# Fitting an antibody to the strands of ribosomal protein uL18

A site built mainly from β-strands poses a mixed chemical problem. Its aromatic and aliphatic side chains offer surface to bury, but among them lie polar backbone groups and charged residues that are costly to take out of water. The bacterial large ribosomal subunit protein uL18 presents such a site to the antibody Fv followed here. All structures and binding outcomes below are computed, not measured.

Target sequence: MKHTKTEKRERRKMHIRKNLNGTSVKPRVFVFKSNKYFYAGVADDEKSIVLMSKMVHKKEEDIVKMAKTFASDLKKKKIEVAVFDRSGYRYHGLIAAFADELRNNGIKI

Starting Fv: VH: QVQLVQSGAEVKKPGSSVKVSCKASGYTFPFSTTSWVRQAPGQGLEYLGIIYWVIDITNYNEKFKGRVTITADKSTSTAYMELSSLRSEDTAVYYCARKLMPPEDSDDDILVWGQGTMVTVSS VL: DVVMTQSPLSLPVTLGQPASISCRSSQSVVNFQGNNALYWFQQRPGQSPRRLIYKASNRDSGVPDRFSGSGSGTDFTLKISRVEAEDVGVYYCMQSTQYPLTFGQGTKLEIK

Co-folded model of the target and the binder:
Amino acid sequence: MKHTKTEKRERRKMHIRKNLNGTSVKPRVFVFKSNKYFYAGVADDEKSIVLMSKMVHKKEEDIVKMAKTFASDLKKKKIEVAVFDRSGYRYHGLIAAFADELRNNGIKI
Amino acid sequence: QVQLVQSGAEVKKPGSSVKVSCKASGYTFPFSTTSWVRQAPGQGLEYLGIIYWVIDITNYNEKFKGRVTITADKSTSTAYMELSSLRSEDTAVYYCARKLMPPEDSDDDILVWGQGTMVTVSS
Amino acid sequence: DVVMTQSPLSLPVTLGQPASISCRSSQSVVNFQGNNALYWFQQRPGQSPRRLIYKASNRDSGVPDRFSGSGSGTDFTLKISRVEAEDVGVYYCMQSTQYPLTFGQGTKLEIK
């Protein structure tokens, strides 16, 4: 019996979420891209709340600048370790640029 | 400008379920939220739950013990709230509210409410 | 749960006079970003709620400047400098720093 395309995607999403849960001490950093914008946020999955989020135009220079601010805000709250959730995107391009800049600014992901 | 239109009033029997829709028109950011709030006749506002569109985060008020399910359909810009195992105490006007996430250089949130959906639960 | 307590619950006011509504939270509503996650809503008779104030002190678009919000941490105030007939309705505070989101009981503003 073959699973539908939708069922396969749902199974993959559930598996990723089980392994990428964030906590109050080690929150989950997530990303999303739309046609024009790049979004990043940090979630406390124990409380089911988004602690902060940022949106910039989908250009590498804006994403890197935002990543610096994002890392600074995390460090102000003494958060230096997080779970990075690619949100189903491959680790390259703009996703990698964001994640690499967080690491360059002292966030272990 | 964004407008929210909710589905029409419903009369339900105890033990059944109701599903209220909340359709957005106009421009919305993909990363937005929809909250559901109810108001019993003559009473205050009570939070039911929230969904963050496009990410895997939904939060429910535990008072309802899993009777509330909130979903969203991005293709139609419609959020849904389903309340199961209805009781007479669930008689209320149900509101959706959608919070937009503005560009980073703006600190101003945009919050829009639907017109409300009266749900009456009677035997 | 964060308990939001409003005072007074009933507020009769003479036209043109000021009005003040207090909202107190059982714990701090300062969020991760350092903002007061405290909001004020107005619900006119027969209408949906309308946001007046966000982040404790910022007026929403289209809200007259006779409305002002102040306070921080756990104590907040909504003031109306000169009450007009159109201000009749119920006013709610709400916090969004923790789930569930919680509202005050409401303050019913009426003209004497």

HC and LC mark the binder's heavy and light chains, and residues without a chain label belong to the target. Numbering is sequential along each chain and follows no antibody scheme. Each trial is compared with the baseline, the best design so far.

## 1. HC phenylalanine 29 to isoleucine

With isoleucine at this CDR-H1 position, the binder is predicted to grip the target about as well as before. Both side chains only graze Tyr39, so trading the ring for a branched chain changes little at the interface. The starting design remains the baseline.

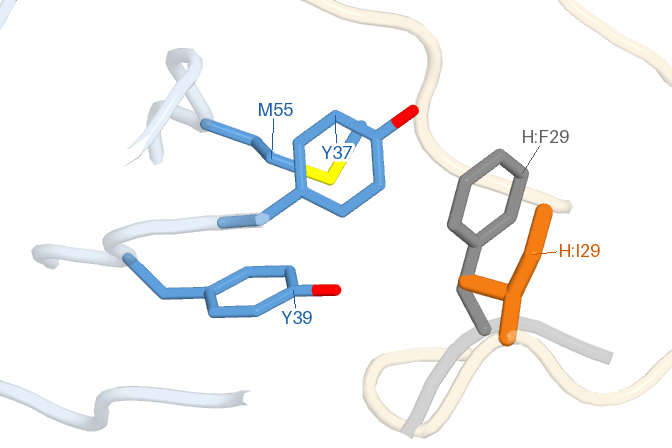
HC phenylalanine 29 (gray) to isoleucine (orange), with target Tyr37, Tyr39 and Met55 in blue. Each close-up shows one of several predicted models, with close polar atoms joined by dashes; some don't hold up in repeat predictions, and the text doesn't count them.

## 2. HC isoleucine 55 to proline

Predicted binding improves after this CDR-H2 edit. HC Ile55 rests against Phe30, while proline keeps that contact and also reaches Val50. Its compact ring may fit these two hydrophobic strand residues better, and its restricted backbone may steady the loop. HC Pro55 joins the baseline.

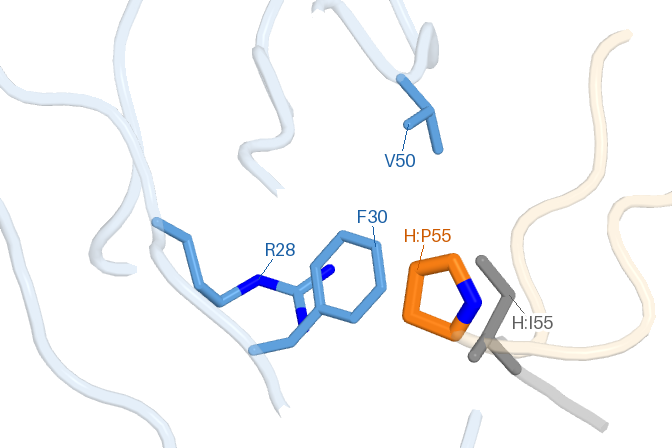
HC isoleucine 55 to proline, with target Arg28, Phe30 and Val50.

## 3. HC aspartate 105 to tyrosine

If tyrosine goes into this CDR-H3 position, the variant is expected to match the baseline. The aspartate has no consistent partner in this model. Tyrosine lies against Lys65, and HC Met101 picks up Ser53, yet the extra contact brings no clear benefit. The aspartate stays.

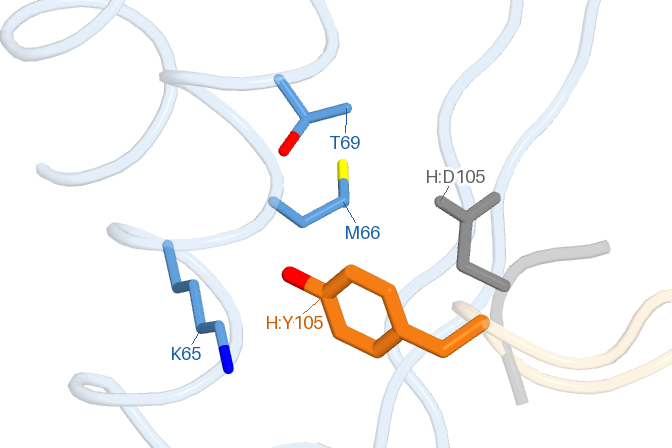
HC aspartate 105 to tyrosine, with the old binder overlaid on the new pose near target Lys65, Met66 and Thr69.

## 4. HC phenylalanine 29 to leucine

After this edit, computed affinity is level with the baseline. HC Phe29 now leans on Met55, whereas leucine makes no lasting contact. The binder shifts, and HC Asn59 gains hydrogen bonds to the backbone of Lys47 and Ser48, possibly offsetting the loss. The edit is not kept.

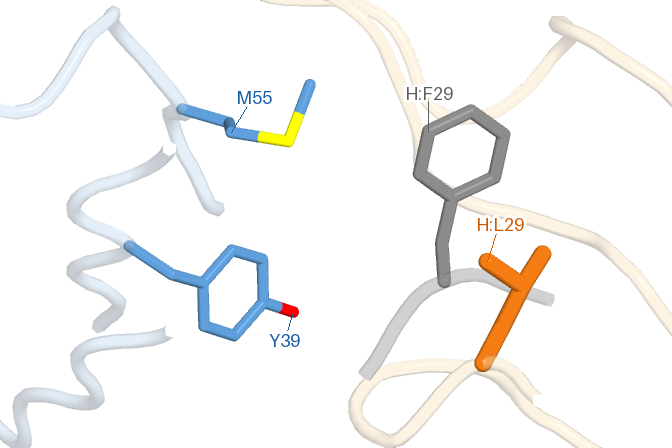
HC phenylalanine 29 to leucine, with target Tyr39 and Met55.

## 5. HC tyrosine 52 to leucine

With leucine here in CDR-H2, the modelled grip weakens. HC Tyr52 covers Ile49 and Val50 and hydrogen-bonds to the Val50 backbone. Leucine retains only the packing against Val50, suggesting that the ring's reach and its hydroxyl matter. Elsewhere, the HC Pro55 backbone gains a hydrogen bond to Arg28, while LC Phe32 loses Met52. Tyrosine stays.

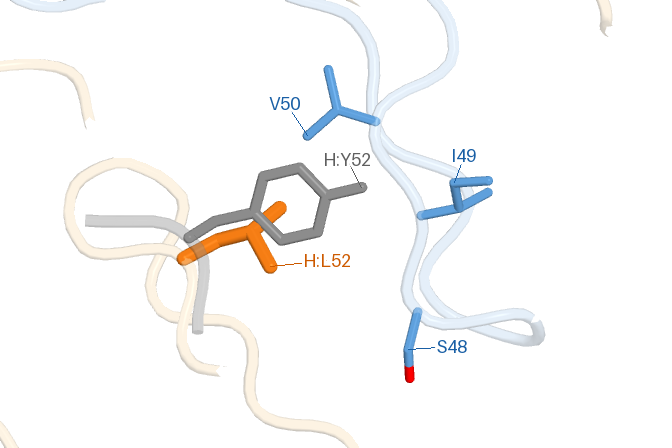
HC tyrosine 52 to leucine, with target Ser48, Ile49 and Val50.

## 6. HC aspartate 56 to asparagine

Predicted binding is essentially unchanged after this CDR-H2 charge is removed. The aspartate only brushes Lys13, and asparagine has no regular partner. New contacts elsewhere (HC Phe31 with Phe32, HC Met101 with Tyr39, HC Asn59 with the Lys47 backbone) yield no net advantage, and the baseline stands.

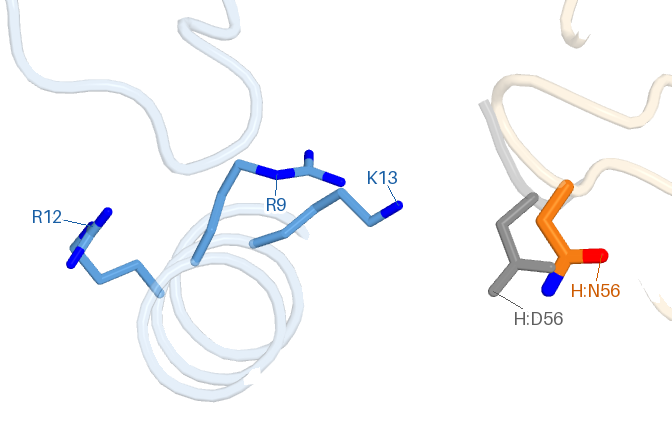
HC aspartate 56 to asparagine, with target Arg9, Arg12 and Lys13.

## 7. HC serine 106 to glutamate

If glutamate replaces this CDR-H3 serine, the binder is predicted to equal the baseline. Neither residue engages the target consistently, so the added charge probably stays in water. HC Asn59 again gains a hydrogen bond to the Lys47 backbone. Serine is retained.

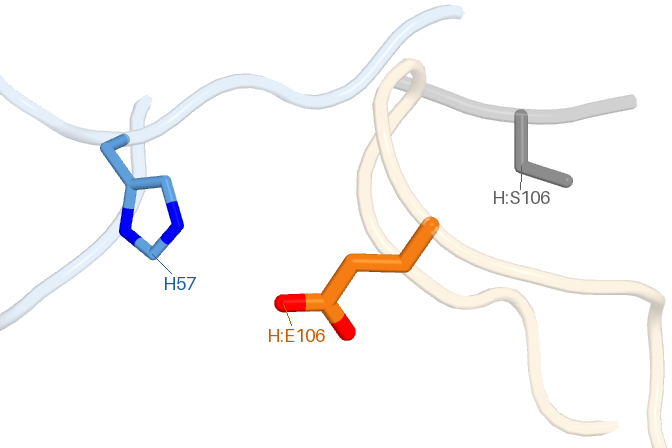
HC serine 106 to glutamate, with the old binder overlaid on the new pose near target His57.

## 8. HC tyrosine 52 to glutamate

After this edit, the binder shows a large loss in predicted affinity. The variant cannot be placed reliably on the target, so its contacts are unknown. A carboxylate is plausibly a poor substitute for a ring against Ile49 and Val50, since it is costly to bury and cannot donate a hydrogen bond. Tyrosine stays.

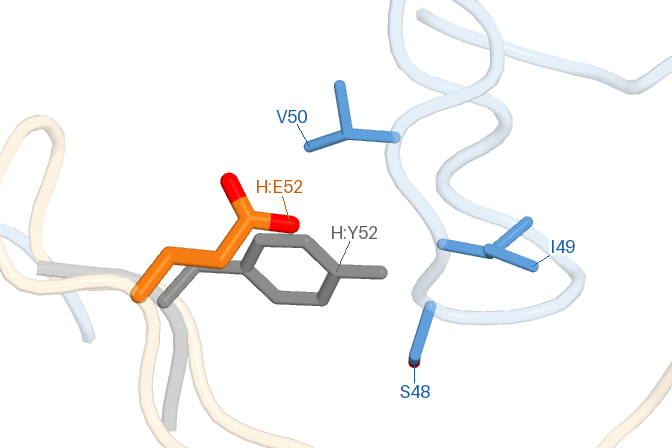
HC tyrosine 52 to glutamate, overlaid on the earlier pose beside target Ser48, Ile49 and Val50.

## 9. HC aspartate 56 to isoleucine

With isoleucine here, the expected grip is about the same. The glancing contact with Lys13 disappears, HC Asn59 bonds to the Lys47 backbone, and HC Pro55 loses Val50. Acidic, amide and hydrophobic side chains fare alike, suggesting that this position contributes little. The baseline is unchanged.

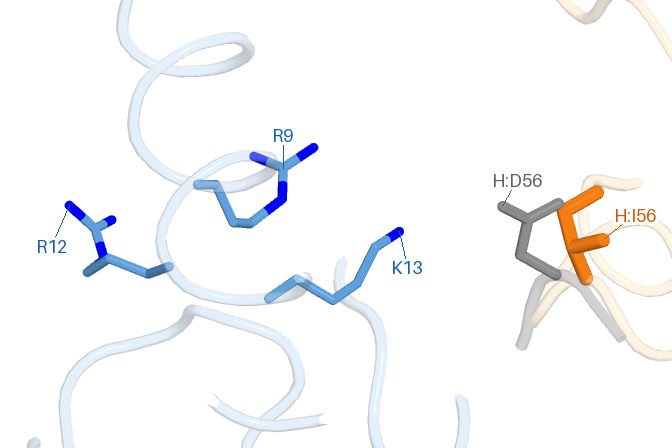
HC aspartate 56 to isoleucine, with target Arg9, Arg12 and Lys13.

## 10. HC proline 102 to glutamine

Computed binding improves after this CDR-H3 edit. Both residues merely skim Met55, so the local contact does not explain the gain. Removing proline's constraint may let the loops resettle: HC Phe31 trades Phe30 for Phe32 and Met55, and HC Val54 reaches Tyr39, although LC Phe32 loses its backbone hydrogen bond to Lys77. HC Gln102 is carried forward.

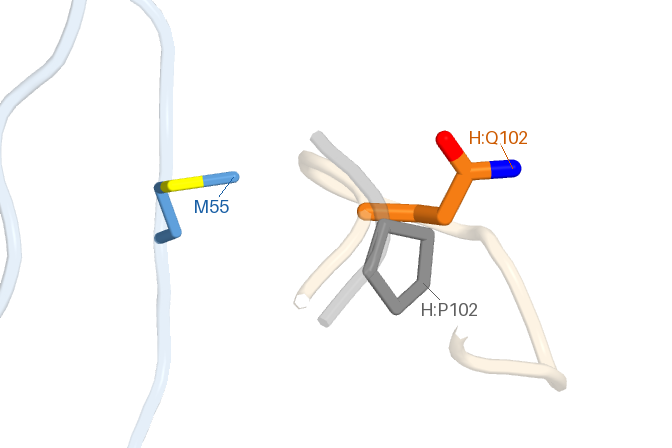
HC proline 102 to glutamine, with target Met55.

## 11. HC phenylalanine 29 to methionine

If methionine takes this position, the variant is expected to bind on a par with the baseline. HC Phe29 now sits against Tyr37 and Met55, and the flexible, similarly hydrophobic methionine meets the same pair. The edit is not kept.

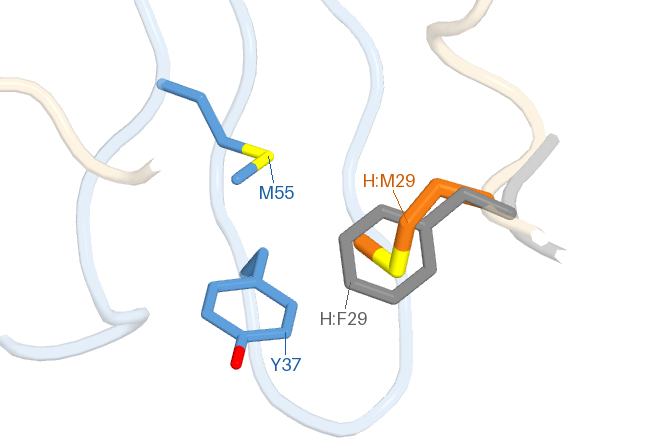
HC phenylalanine 29 to methionine, with target Tyr37 and Met55.

## 12. HC asparagine 59 to glutamate

After this CDR-H2 edit, predicted affinity falls far below the baseline. HC Asn59 hydrogen-bonds to the backbone of Lys47 and Ser48, while the variant yields no trustworthy pose. Glutamate is longer, charged and lacks the amide's donor group, so it probably cannot reproduce that pairing. Asparagine stays.

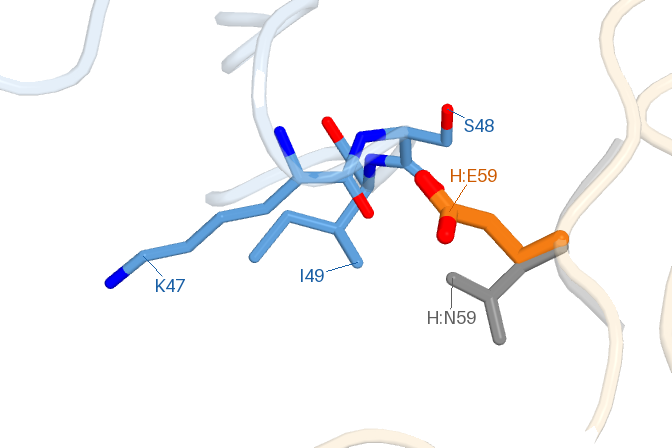
HC asparagine 59 to glutamate, overlaid on the earlier pose beside target Lys47, Ser48 and Ile49.

## 13. HC phenylalanine 29 to serine

With serine here, the binder is predicted to grip the target better. The contacts do not explain why: serine gives up Tyr37 and Met55, and HC Val54 loses Phe30. Since isoleucine, leucine and methionine each only match phenylalanine, a small polar residue may suit this loop better than a bulky hydrophobic one. HC Ser29 joins the baseline.

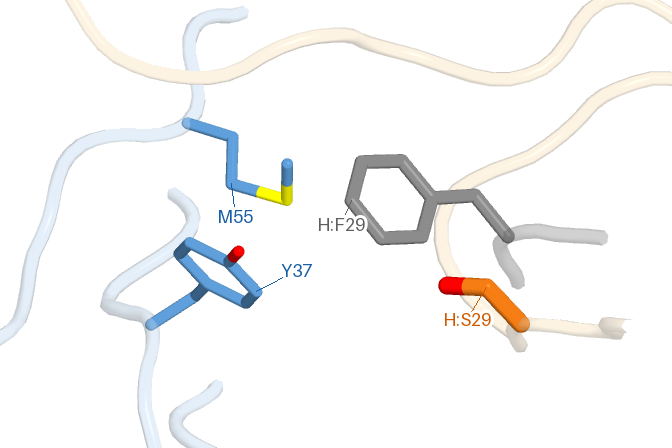
HC phenylalanine 29 to serine, with target Tyr37 and Met55.

## 14. LC phenylalanine 32 to arginine

Predicted binding is greatly reduced after this CDR-L1 edit. LC Phe32 nestles where strand meets helix, among Leu51, Met52, Leu74, Lys77 and Ile79. Arginine keeps only Lys77, probably because its charge is unsuited to this largely nonpolar patch. LC Gln33 also loses Met52, and HC Val54 loses a backbone hydrogen bond to Tyr39. New packing of HC Tyr52 and HC Asn59 against Ile49 does not compensate, and phenylalanine stays.

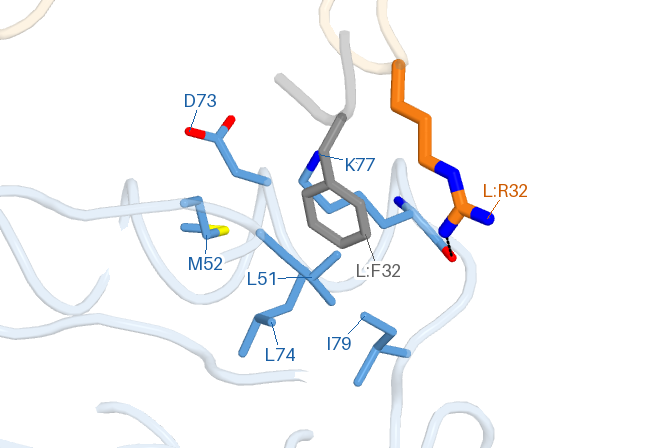
LC phenylalanine 32 to arginine, with target Leu51, Met52, Asp73, Leu74, Lys77 and Ile79.

## 15. LC phenylalanine 32 to aspartate

If aspartate goes in, the baseline is predicted to remain by far the better binder. Aspartate forms a salt bridge with Lys77 but abandons the hydrophobic patch. LC Gln33 again loses Met52, while HC Tyr52 gains Ile49. An ion pair apparently cannot repay the loss of the ring's packing, and the edit is dropped.

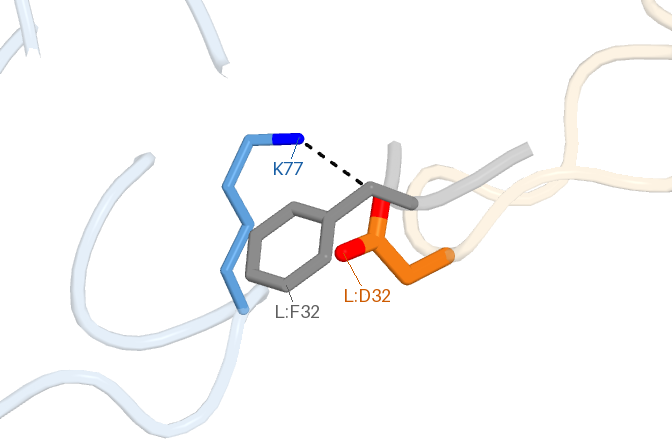
LC phenylalanine 32 to aspartate, with the old binder overlaid on the new pose near target Lys77.

## The resulting design

The best design of the series comes from trial 13 and carries HC isoleucine 55 to proline, HC proline 102 to glutamine and HC phenylalanine 29 to serine. Its predicted binding is far better than the starting design's, and its interface is modelled with confidence.

Final Fv: VH: QVQLVQSGAEVKKPGSSVKVSCKASGYTSPFSTTSWVRQAPGQGLEYLGIIYWVPDITNYNEKFKGRVTITADKSTSTAYMELSSLRSEDTAVYYCARKLMQPEDSDDDILVWGQGTMVTVSS VL: DVVMTQSPLSLPVTLGQPASISCRSSQSVVNFQGNNALYWFQQRPGQSPRRLIYKASNRDSGVPDRFSGSGSGTDFTLKISRVEAEDVGVYYCMQSTQYPLTFGQGTKLEIK

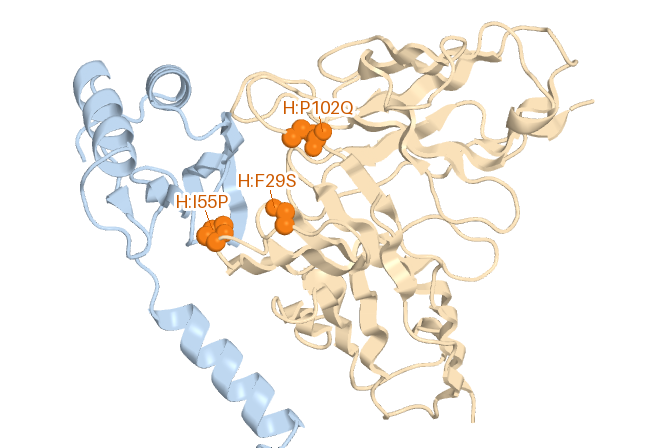
The final complex, with the target in pale blue, the binder in pale orange and the side chains that differ from the start as orange spheres.

## What this target wants from a binder

The predictions favor an aromatic ring at LC 32 for the patch around Leu51, Met52 and Leu74, tyrosine at HC 52 against Val50, and asparagine's neutral amide at HC 59 for the Lys47 and Ser48 backbone. They also favor proline at HC 55, against Phe30 and Val50. Serine at HC 29 and glutamine at HC 102 are preferred despite little direct contact, perhaps through loop shape.

In the final model, HC Phe31, HC Val54, HC Met101 and HC Pro103 cover the strand surface around Tyr39 and Met55, and HC Glu104 pairs backbone to backbone with Met55, though no trial tests these positions. HC 56, HC 105 and HC 106 tolerate the substitutions tried without benefit.

The predictions argue against exchanging HC Tyr52 for leucine, and most strongly against placing a charge at LC 32 or an acid at HC 52 or HC 59.